# Building a Nanobody Interface on an Acidic, Greasy Surface

A lone arginine stands out on the surface studied here: it is the only basic residue in a site otherwise lined with acids and greasy side chains. The target is a DUF3006 domain-containing protein from Clostridium, and the binder is a nanobody, which reaches its target mainly through three loops, CDR1, CDR2 and CDR3.

Target sequence: MRRSYIVDRIEGSFAVCEEEDGTMENISLEKIKGDIRDGVILLETCKGYFRVDEEKTREREKEVQDFMKGMWSDEE

Starting binder sequence: QVQLQESGGGLVQPGGSLRLSCAASGRSVSLSVVSWFRQAPGKEREFVAVASFLYGRTFYADSVQGRFTVSRDDAKNTVYLQMNSLKPEDTAVYYCAILDFSIGSEGKIYWGQGTQVTVSS

The two are predicted to dock like this:
């Protein structure tokens, strides 16, 4: 079973992340592989380590942008 | 449970300024799409502004462009609408709305209860 997190922000040596149920968790940067930045999706790998999933990150950004396009239409 | 509370409305003279606040709980505003709408008496609700802070996109209605600015305070999980150079036409109830795009979210829209802004001599 794969767990996913989204990085909210970087604070010192930790990424402040949101889990699927909306709870926040701090994940040490040393446990994360990849280009860590706000908005990236992390996948838990074996042994409690994580990696940045660039493909899922791009997919989520597109979902958000598509939804934003619908917000300012009164027509629905 | 996502909850939104607007505040900062009031009575102000033309040319004045107000800052509206939208305090959120239950979800991070930085991970969400946040929007402001307003509704004047006898009119339909109209778009004011929308922002995705995570992806750095913000849009304003033409009628408020250059006068209104959206910002946030992550430590307080609060979104602001700074309203400058207010005109009587800006009189309305202002609503914040948050679209929750957290992982596992259904993409639900959550509305505040509104705050009254009145611009009058």
């Amino acid at each position: 079973m794969r767990r996913s997190y989204i990085v909210d922000r970087i604070e010192g040596s930790f990424a402040v992340c949101e889990e699927e149920d909306g709870t926040m968790e701090n994940i040490s940067l040393e446990k994360i592989k990849g280009d860590i930045r706000d908005g990236v999706i992390l996948l838990e790998t074996c042994k409690g380590y994580f990696r940045v999933d660039e493909e899922k990150t791009r997919e989520r950004e597109k979902e958000v942008q598509d939804f934003m396009k619908g917000m300012w239409s009164d027509e629905e | 449970q996502v909850q939104l509370q607007e505040s900062g409305g009031g009575l102000v003279q033309p040319g004045g300024s107000l800052r509206l606040s939208c305090a959120a709980s239950g979800r991070s505003v930085s991970l969400s799409v946040v929007s402001w709408f307003r509704q004047a008496p006898g009119k339909e609700r109209e778009f004011v502004a929308v922002a995705s802070f995570l992806y750095g996109r913000t849009f304003y209605a033409d009628s408020v462009q250059g006068r209104f600015t959206v910002s946030r305070d992550d430590a307080k999980n609060t979104v602001y609408l700074q309203m400058n150079s207010l005109k009587p036409e800006d009189t309305a109830v202002y609503y914040c709305a948050i679209l929750d795009f957290s992982i596992g979210s259904e993409g639900k829209i959550y509305w505040g209860q509104g705050t009254q802004v009145t611009v009058s001599s």

The arginine is Arg60. It shares a helical stretch with Val64, Phe67, Met68, Met71 and Trp72, which form a greasy face, while Asp8, Glu18, Glu20, Asp21 and Asp38 supply negative charge nearby. Residues are numbered sequentially along each chain. Structures and binding effects alike are computed estimates that only experiments could confirm. Each mutant below is compared with the current lead, at first the starting binder, whose placement on the target the model cannot settle.

Mutant 1. The replacements are S28R in CDR1, L54T in CDR2, and G104H and I109F in CDR3. What the old residues touch is unknown, because the lead has no reliable modelled placement. Once S28R, L54T, G104H and I109F are made, the predicted interaction with the target is preserved, about as in the current lead, which stays. The new side chains have no dependable placement either, so contacts cannot explain the result.

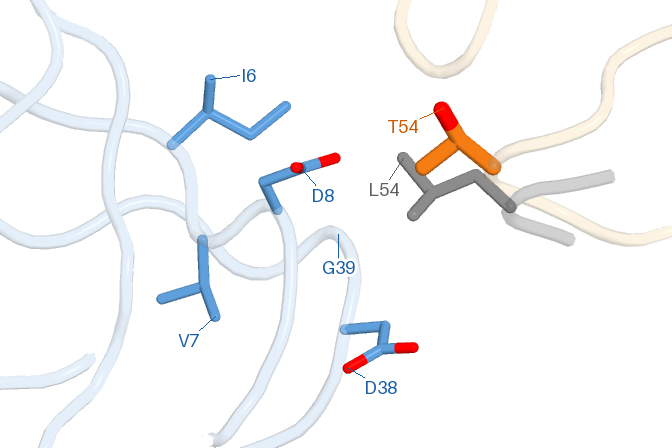
Close-up of L54T, with the old side chain in gray, the new one in orange and target residues, including Ile6, Asp8 and Asp38, in blue. Dashes in these pictures mark polar contacts in a single prediction; the text counts only contacts that most of the models share.

Mutant 2. L31N and V33E alter CDR1, and S102Y alters CDR3. The contacts of Leu31, Val33 and Ser102 are again unresolved. Introducing L31N, V33E and S102Y into the binder lowers its predicted affinity for the target, and the lead is kept. No trustworthy pose emerges. One possible reason is that Glu33 adds negative charge facing an already acidic target, but the three replacements are not separated.

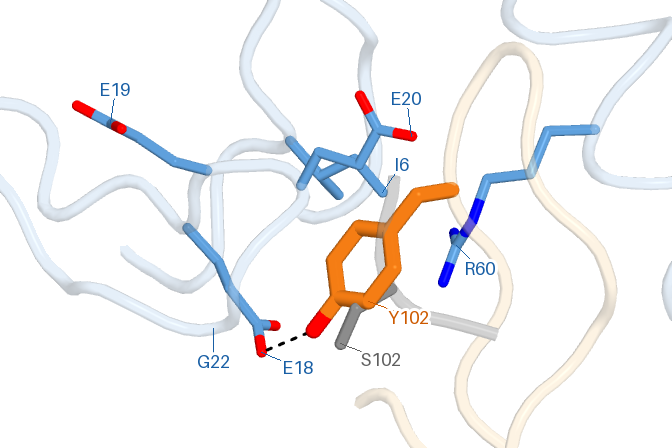
Close-up of S102Y with target residues including Glu18, Glu20, Gly22 and Arg60.

Mutant 3. V50F and Y55L fall in CDR2, F101E and I103H in CDR3. The old residues still have no contacts that can be read with confidence. Probably, V50F, Y55L, F101E and I103H together leave the binder attaching to the target less tightly, by the model's estimate, and they are dropped. The placement remains unclear. Glu101 and His103 are more polar than the residues they replace, which may suit a greasy surface poorly.

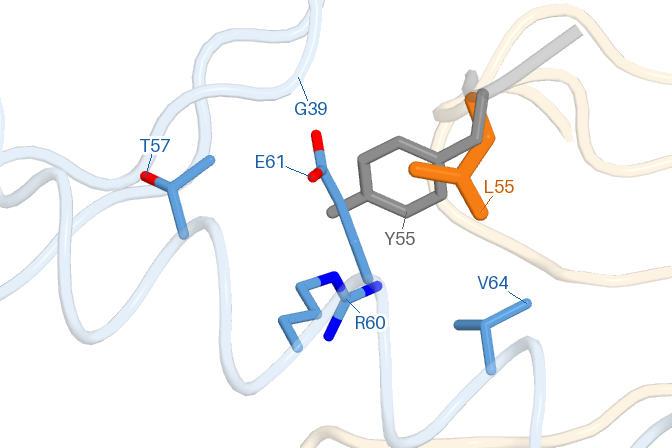
Close-up of Y55L with target residues including Gly39, Arg60, Glu61 and Val64.

Mutant 4. S30R changes CDR1, while F101L and I103L change CDR3; the old contacts are unknown. Regarding the target, the S30R, F101L, I103L variant is predicted to be a better binder than the current lead, and it becomes the new lead. A readable interface now appears. Arg30 forms salt bridges with target Asp8 and Asp38 and hydrogen-bonds to the backbone of Asp8. Leu101 packs against Val64 and Phe67, its backbone hydrogen-bonding to Arg60, and Leu103 rests on Ser4 and Ile41. Opposite charges probably help, though the three replacements share the credit.

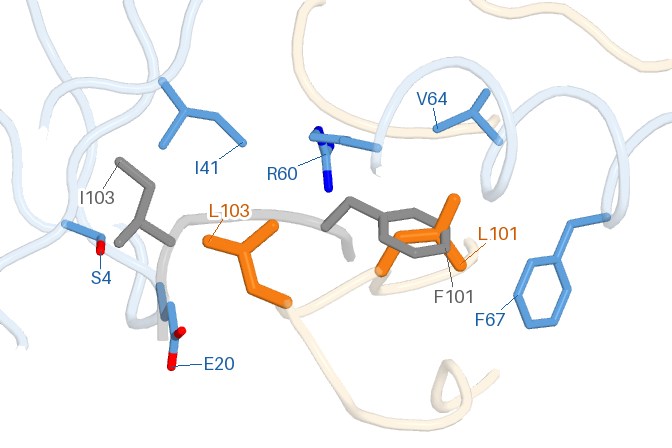
Close-up of I103L and F101L, the old binder laid onto the new pose, with target residues including Ile41, Arg60, Val64 and Phe67.

Mutant 5. Two CDR2 replacements, S52D and T58I, are made. Ser52 packs against target Met68; Thr58 has no lasting contact. Once S52D and T58I are in place, the interaction is predicted to be preserved, roughly as in the current lead, which stays. Asp52 touches Val64 as well as Met68, and Ile58 still reaches nothing steadily. Elsewhere, Leu31 loses a backbone hydrogen bond to Arg60, so small gains and losses may offset each other.

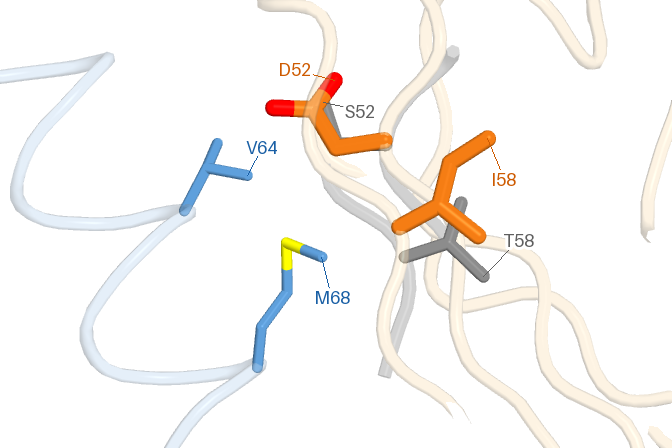
Close-up of S52D and T58I with target residues Val64 and Met68.

Mutant 6. The replacements are L31I in CDR1, A51I and F59W in CDR2, and L101F in CDR3. Leu31 packs on Ile6, Asp8 and Glu18, with a backbone hydrogen bond to Arg60; Ala51 only grazes Met68; Phe59 covers Met68 and Trp72; Leu101 sits on Val64 and Phe67. Introducing L31I, A51I, F59W and L101F lowers the predicted affinity, and the lead stands. The model no longer finds a dependable pose. Extra bulk at positions 51, 59 and 101 may fit badly, but no single culprit can be named.

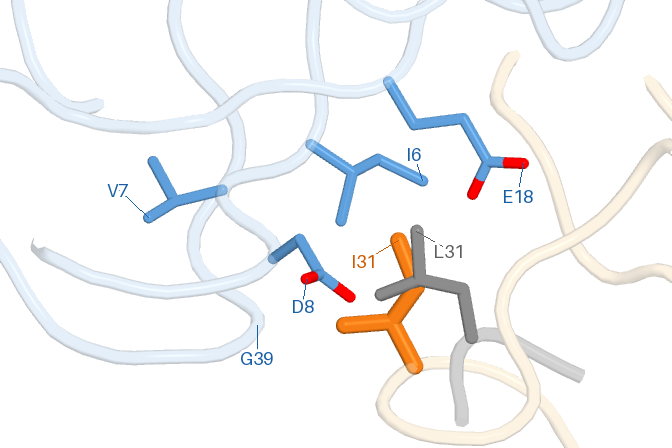
Close-up of L31I with target residues including Ile6, Asp8, Glu18 and Gly39.

Mutant 7. V33I alters CDR1; S102L, G107P and I109M alter CDR3. Val33 packs on Val64 and Met68, Ser102 and Gly107 have only marginal contact with Glu20 and Phe67 respectively, and Ile109 has none that lasts. Probably, V33I, S102L, G107P and I109M leave the binder holding the target more tightly, the model suggests, and all four are carried forward. Ile33 now also reaches Phe67 and Met71, Leu102 packs on Asp21, Pro107 on Phe67 and Met109 on Met71. Greater greasy contact is a likely shared reason.

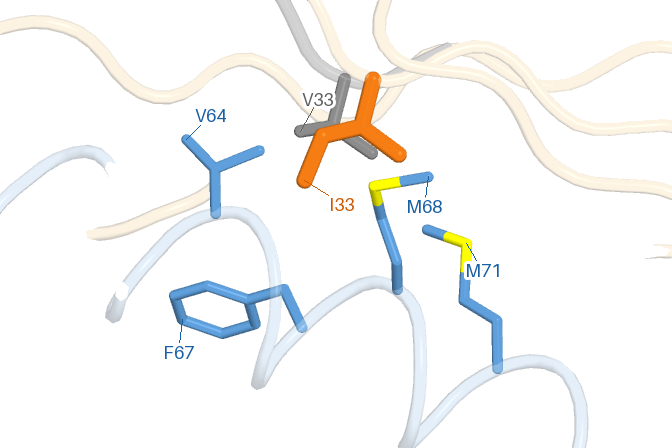
Close-up of V33I with target residues Val64, Phe67, Met68 and Met71.

Mutant 8. Y55L is made in CDR2, with L99M, L102N and S105N in CDR3. Tyr55 hydrogen-bonds to the backbone of Gly39 and packs on Gly39, Glu61 and Val64; Leu99 packs on Phe67 and Met71, Leu102 on Asp21, and Ser105 brushes Glu20. Regarding the target, the Y55L, L99M, L102N, S105N variant is predicted to be about as good a binder as the current lead, which is retained. Leu55 loses the hydrogen bond but touches Gln65, while Asn102 gains one to the backbone of Glu20. That exchange of polar contacts may help keep the balance.

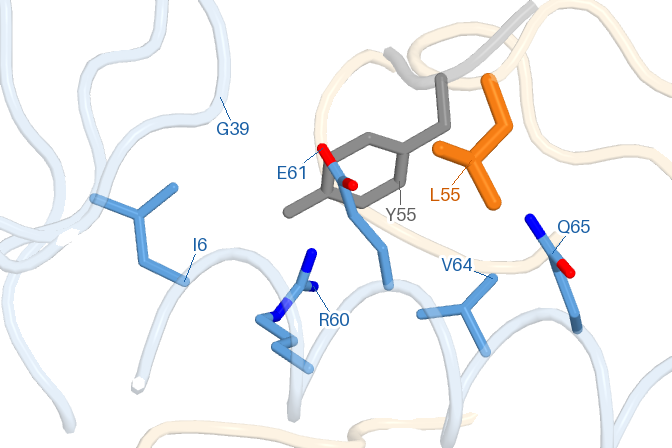
Close-up of Y55L with target residues including Gly39, Glu61, Val64 and Gln65.

Mutant 9. L31H in CDR1 joins Y55V in CDR2. Leu31 packs on Asp8 and Glu18; Tyr55 has the Gly39, Glu61 and Val64 contacts just described. Once L31H and Y55V are made, the interaction is predicted to be undermined, and neither is kept. His31 touches Asp8 and Asp38, and Val55 only Val64 and Gln65. Arg30 also loses its salt bridge with Asp8, a loss of charge pairing that may contribute.

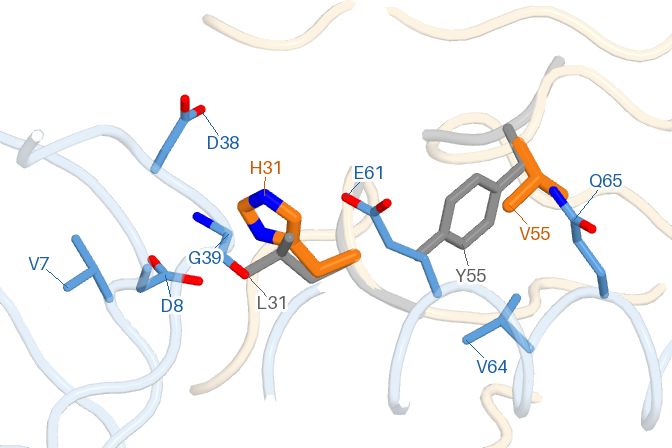
Close-up of Y55V and L31H, the old binder laid onto the new pose, with target residues including Asp8, Asp38, Gly39 and Val64.

Mutant 10. The replacements are R30H in CDR1, A51N and S52L in CDR2, and L101I in CDR3. Arg30 pairs with Asp8 and Asp38, Ala51 and Ser52 meet Met68, and Leu101 packs on Val64 and Phe67. Introducing R30H, A51N, S52L and L101I greatly lowers the predicted affinity, and the lead remains. No reliable pose survives. Histidine usually carries less positive charge than arginine, which may weaken pairing with the two aspartates, though the other replacements may matter too.

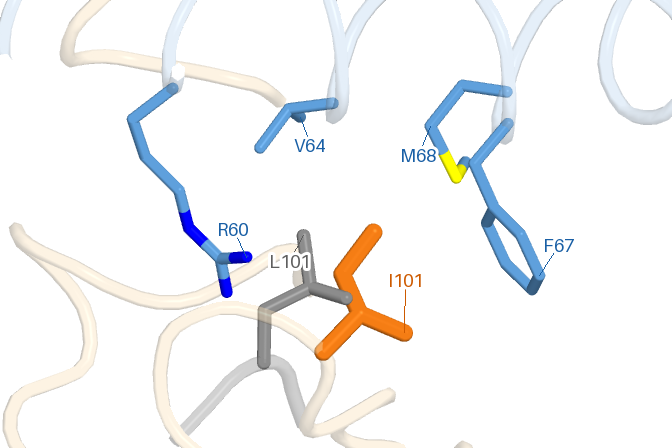
Close-up of L101I with target residues Arg60, Val64, Phe67 and Met68.

Mutant 11. S32D in CDR1 and D100V in CDR3 are made together; neither Ser32 nor Asp100 has a lasting target contact. Probably, S32D and D100V leave the binder attaching to the target much more tightly, according to the model, and both enter the new lead. Asp32 and Val100 still touch nothing steadily. Leu101 newly packs on Arg60 and Glu63, and Leu102 on Gly22, but these modest gains do not explain so large a change.

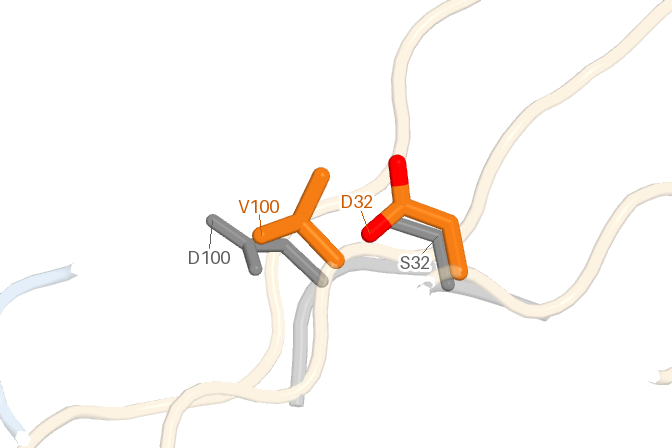
Close-up of S32D and D100V, with no target residue close enough to be drawn.

Mutant 12. R27D alters CDR1; L99W, L103V and S105K alter CDR3. Arg27 forms a salt bridge with Glu18, Leu99 packs on Phe67 and Met71, Leu103 touches Ser4, Tyr5, Ile6, Glu20, Ile41 and Arg60, and Ser105 skims Glu20. Regarding the target, the R27D, L99W, L103V, S105K variant is predicted to be a far worse binder than the current lead, which stays. Asp27 and Lys105 make no steady contact, Trp99 keeps its neighbors, and Val103 retains only a faint touch on Arg60. Valine's smaller size may leave that part of the site poorly filled.

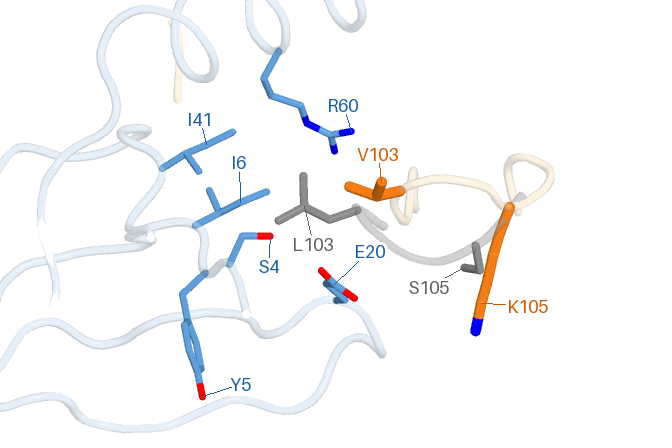
Close-up of L103V and S105K with target residues including Ile6, Glu20, Ile41 and Arg60.

Mutant 13. L31V and S35N change CDR1, V50L changes CDR2 and L102G changes CDR3. Leu31 packs on Asp8, Glu18 and Met24, Ser35 lightly meets Met71, Val50 covers Met68 and Met71, and Leu102 lies on Asp21 and Gly22. Once L31V, S35N, V50L and L102G are made, the interaction is predicted to be severely undermined, and the lead is unchanged. The pose becomes unreliable. Glycine has no side chain to replace leucine's contacts, one possible factor among four.

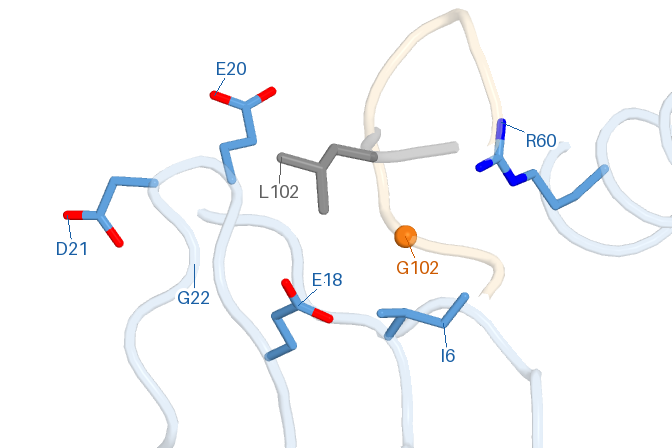
Close-up of L102G with target residues including Glu20, Asp21, Gly22 and Arg60.

Mutant 14. The replacements are R27H in CDR1, F59M in CDR2 and S105A in CDR3. Arg27 bridges to Glu18, Phe59 packs on Met68 and Trp72, and Ser105 barely meets Glu20. Introducing R27H, F59M and S105A lowers the predicted affinity, so none is kept. His27 and Ala105 have no steady contact, whereas Met59 keeps both neighbors and adds Lys69. The lost charge pairing at position 27 is a plausible contributor.

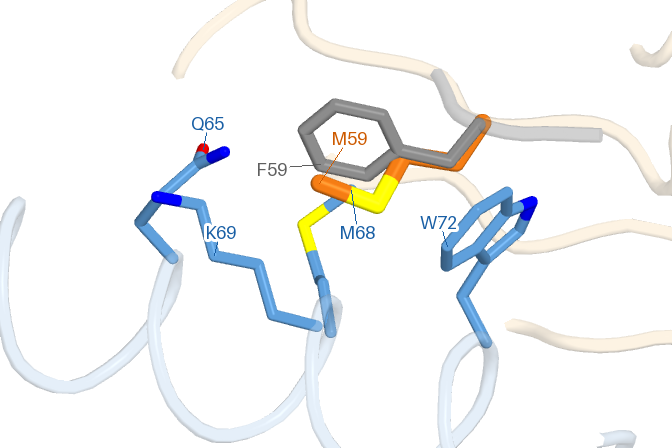
Close-up of F59M with target residues Gln65, Met68, Lys69 and Trp72.

Mutant 15. L31F is made in CDR1, L101E and S105A in CDR3. Leu31 packs on Asp8, Glu18 and Met24; Leu101 on Arg60, Glu63 and Phe67, with its backbone hydrogen bond to Arg60; Ser105 grazes Glu20. Probably, L31F, L101E and S105A leave the binder holding the target far less tightly, on the model's estimate, and the lead stays. Phe31 adds Ile6, and Ala105 touches nothing steadily. Glu101 gains a salt bridge with Arg60 but sits close to Glu63, whose like charge may repel it.

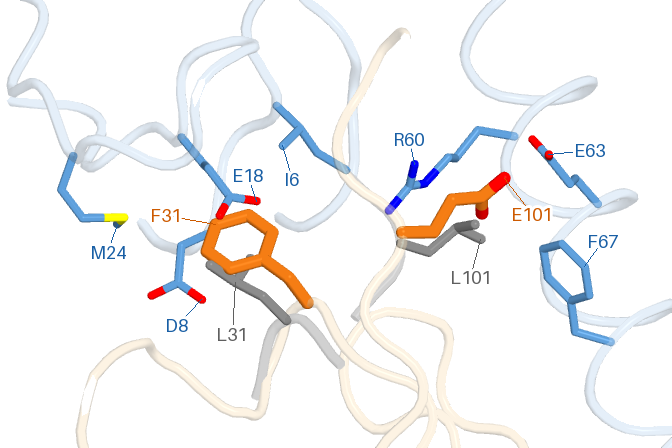
Close-up of L101E and L31F with target residues including Asp8, Arg60, Glu63 and Phe67.

Mutant 16. S52M and Y55M alter CDR2, L103F and G104K alter CDR3. Ser52 packs on Met68; Tyr55 touches Gly39, Arg60, Glu61 and Val64 and hydrogen-bonds to the backbone of Gly39; Leu103 has its broad set of contacts from Ser4 to Arg60; Gly104 shares a backbone hydrogen bond with Glu20. Regarding the target, the S52M, Y55M, L103F, G104K variant is predicted to be a much worse binder than the current lead and is set aside. No dependable pose remains. All four new side chains differ markedly in size or shape from the old, and may not fit the existing arrangement.

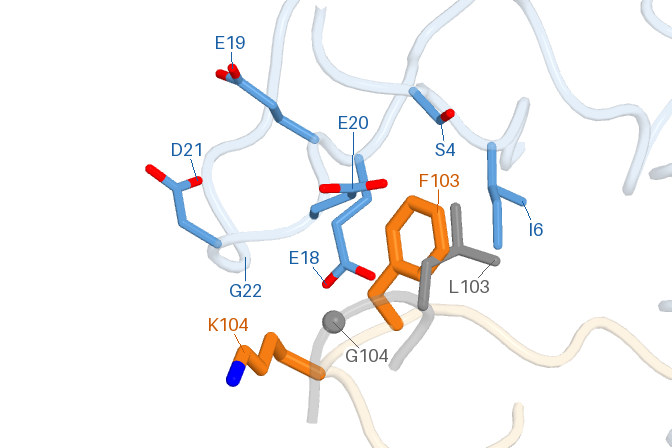
Close-up of L103F and G104K with target residues including Ser4, Ile6, Glu20 and Asp21.

The best design overall is therefore the lead from mutant 11, combining S30R, S32D, V33I, D100V, F101L, S102L, I103L, G107P and I109M. It is predicted to bind far better than the start, through an interface modelled with moderate confidence.

Final binder sequence: QVQLQESGGGLVQPGGSLRLSCAASGRSVRLDIVSWFRQAPGKEREFVAVASFLYGRTFYADSVQGRFTVSRDDAKNTVYLQMNSLKPEDTAVYYCAILVLLLGSEPKMYWGQGTQVTVSS

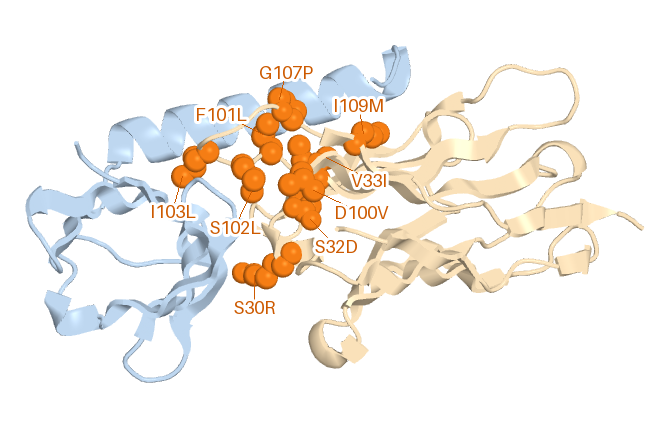
The whole final complex, with the target in pale blue, the binder in pale orange and the side chains that differ from the start as orange spheres.

What does this target want from a binder? The predictions favor positive charge in CDR1 facing the target's acids: Arg30 for Asp8 and Asp38, and Arg27 for Glu18. Replacements of either arginine appear only in weakened mutants, always in company. Leucine is favored at 31, 101 and 103; every departure from those leucines tried in the later leads accompanies a loss, whether the newcomer is bulkier, smaller or polar. Around the helix's greasy face, Ile33, Val50, Phe59, Leu99, Pro107 and Met109 supply complementary nonpolar surface.

Some positions look more forgiving. Asp52 is tolerated where larger greasy residues accompany large losses. Asn102 can stand in for Leu102 within one balanced group, while glycine there appears in a failing one. Tyr55 offers both packing and a hydrogen bond; leucine is tolerated once, but valine and methionine occur in weaker mutants. The things to avoid, with the doubt that grouped replacements impose, are acids at 27, 33 and 101, and poorly matched side chains at 103. Finally, Asp32 and Val100 are worth keeping together, even though their visible contacts do not reveal why.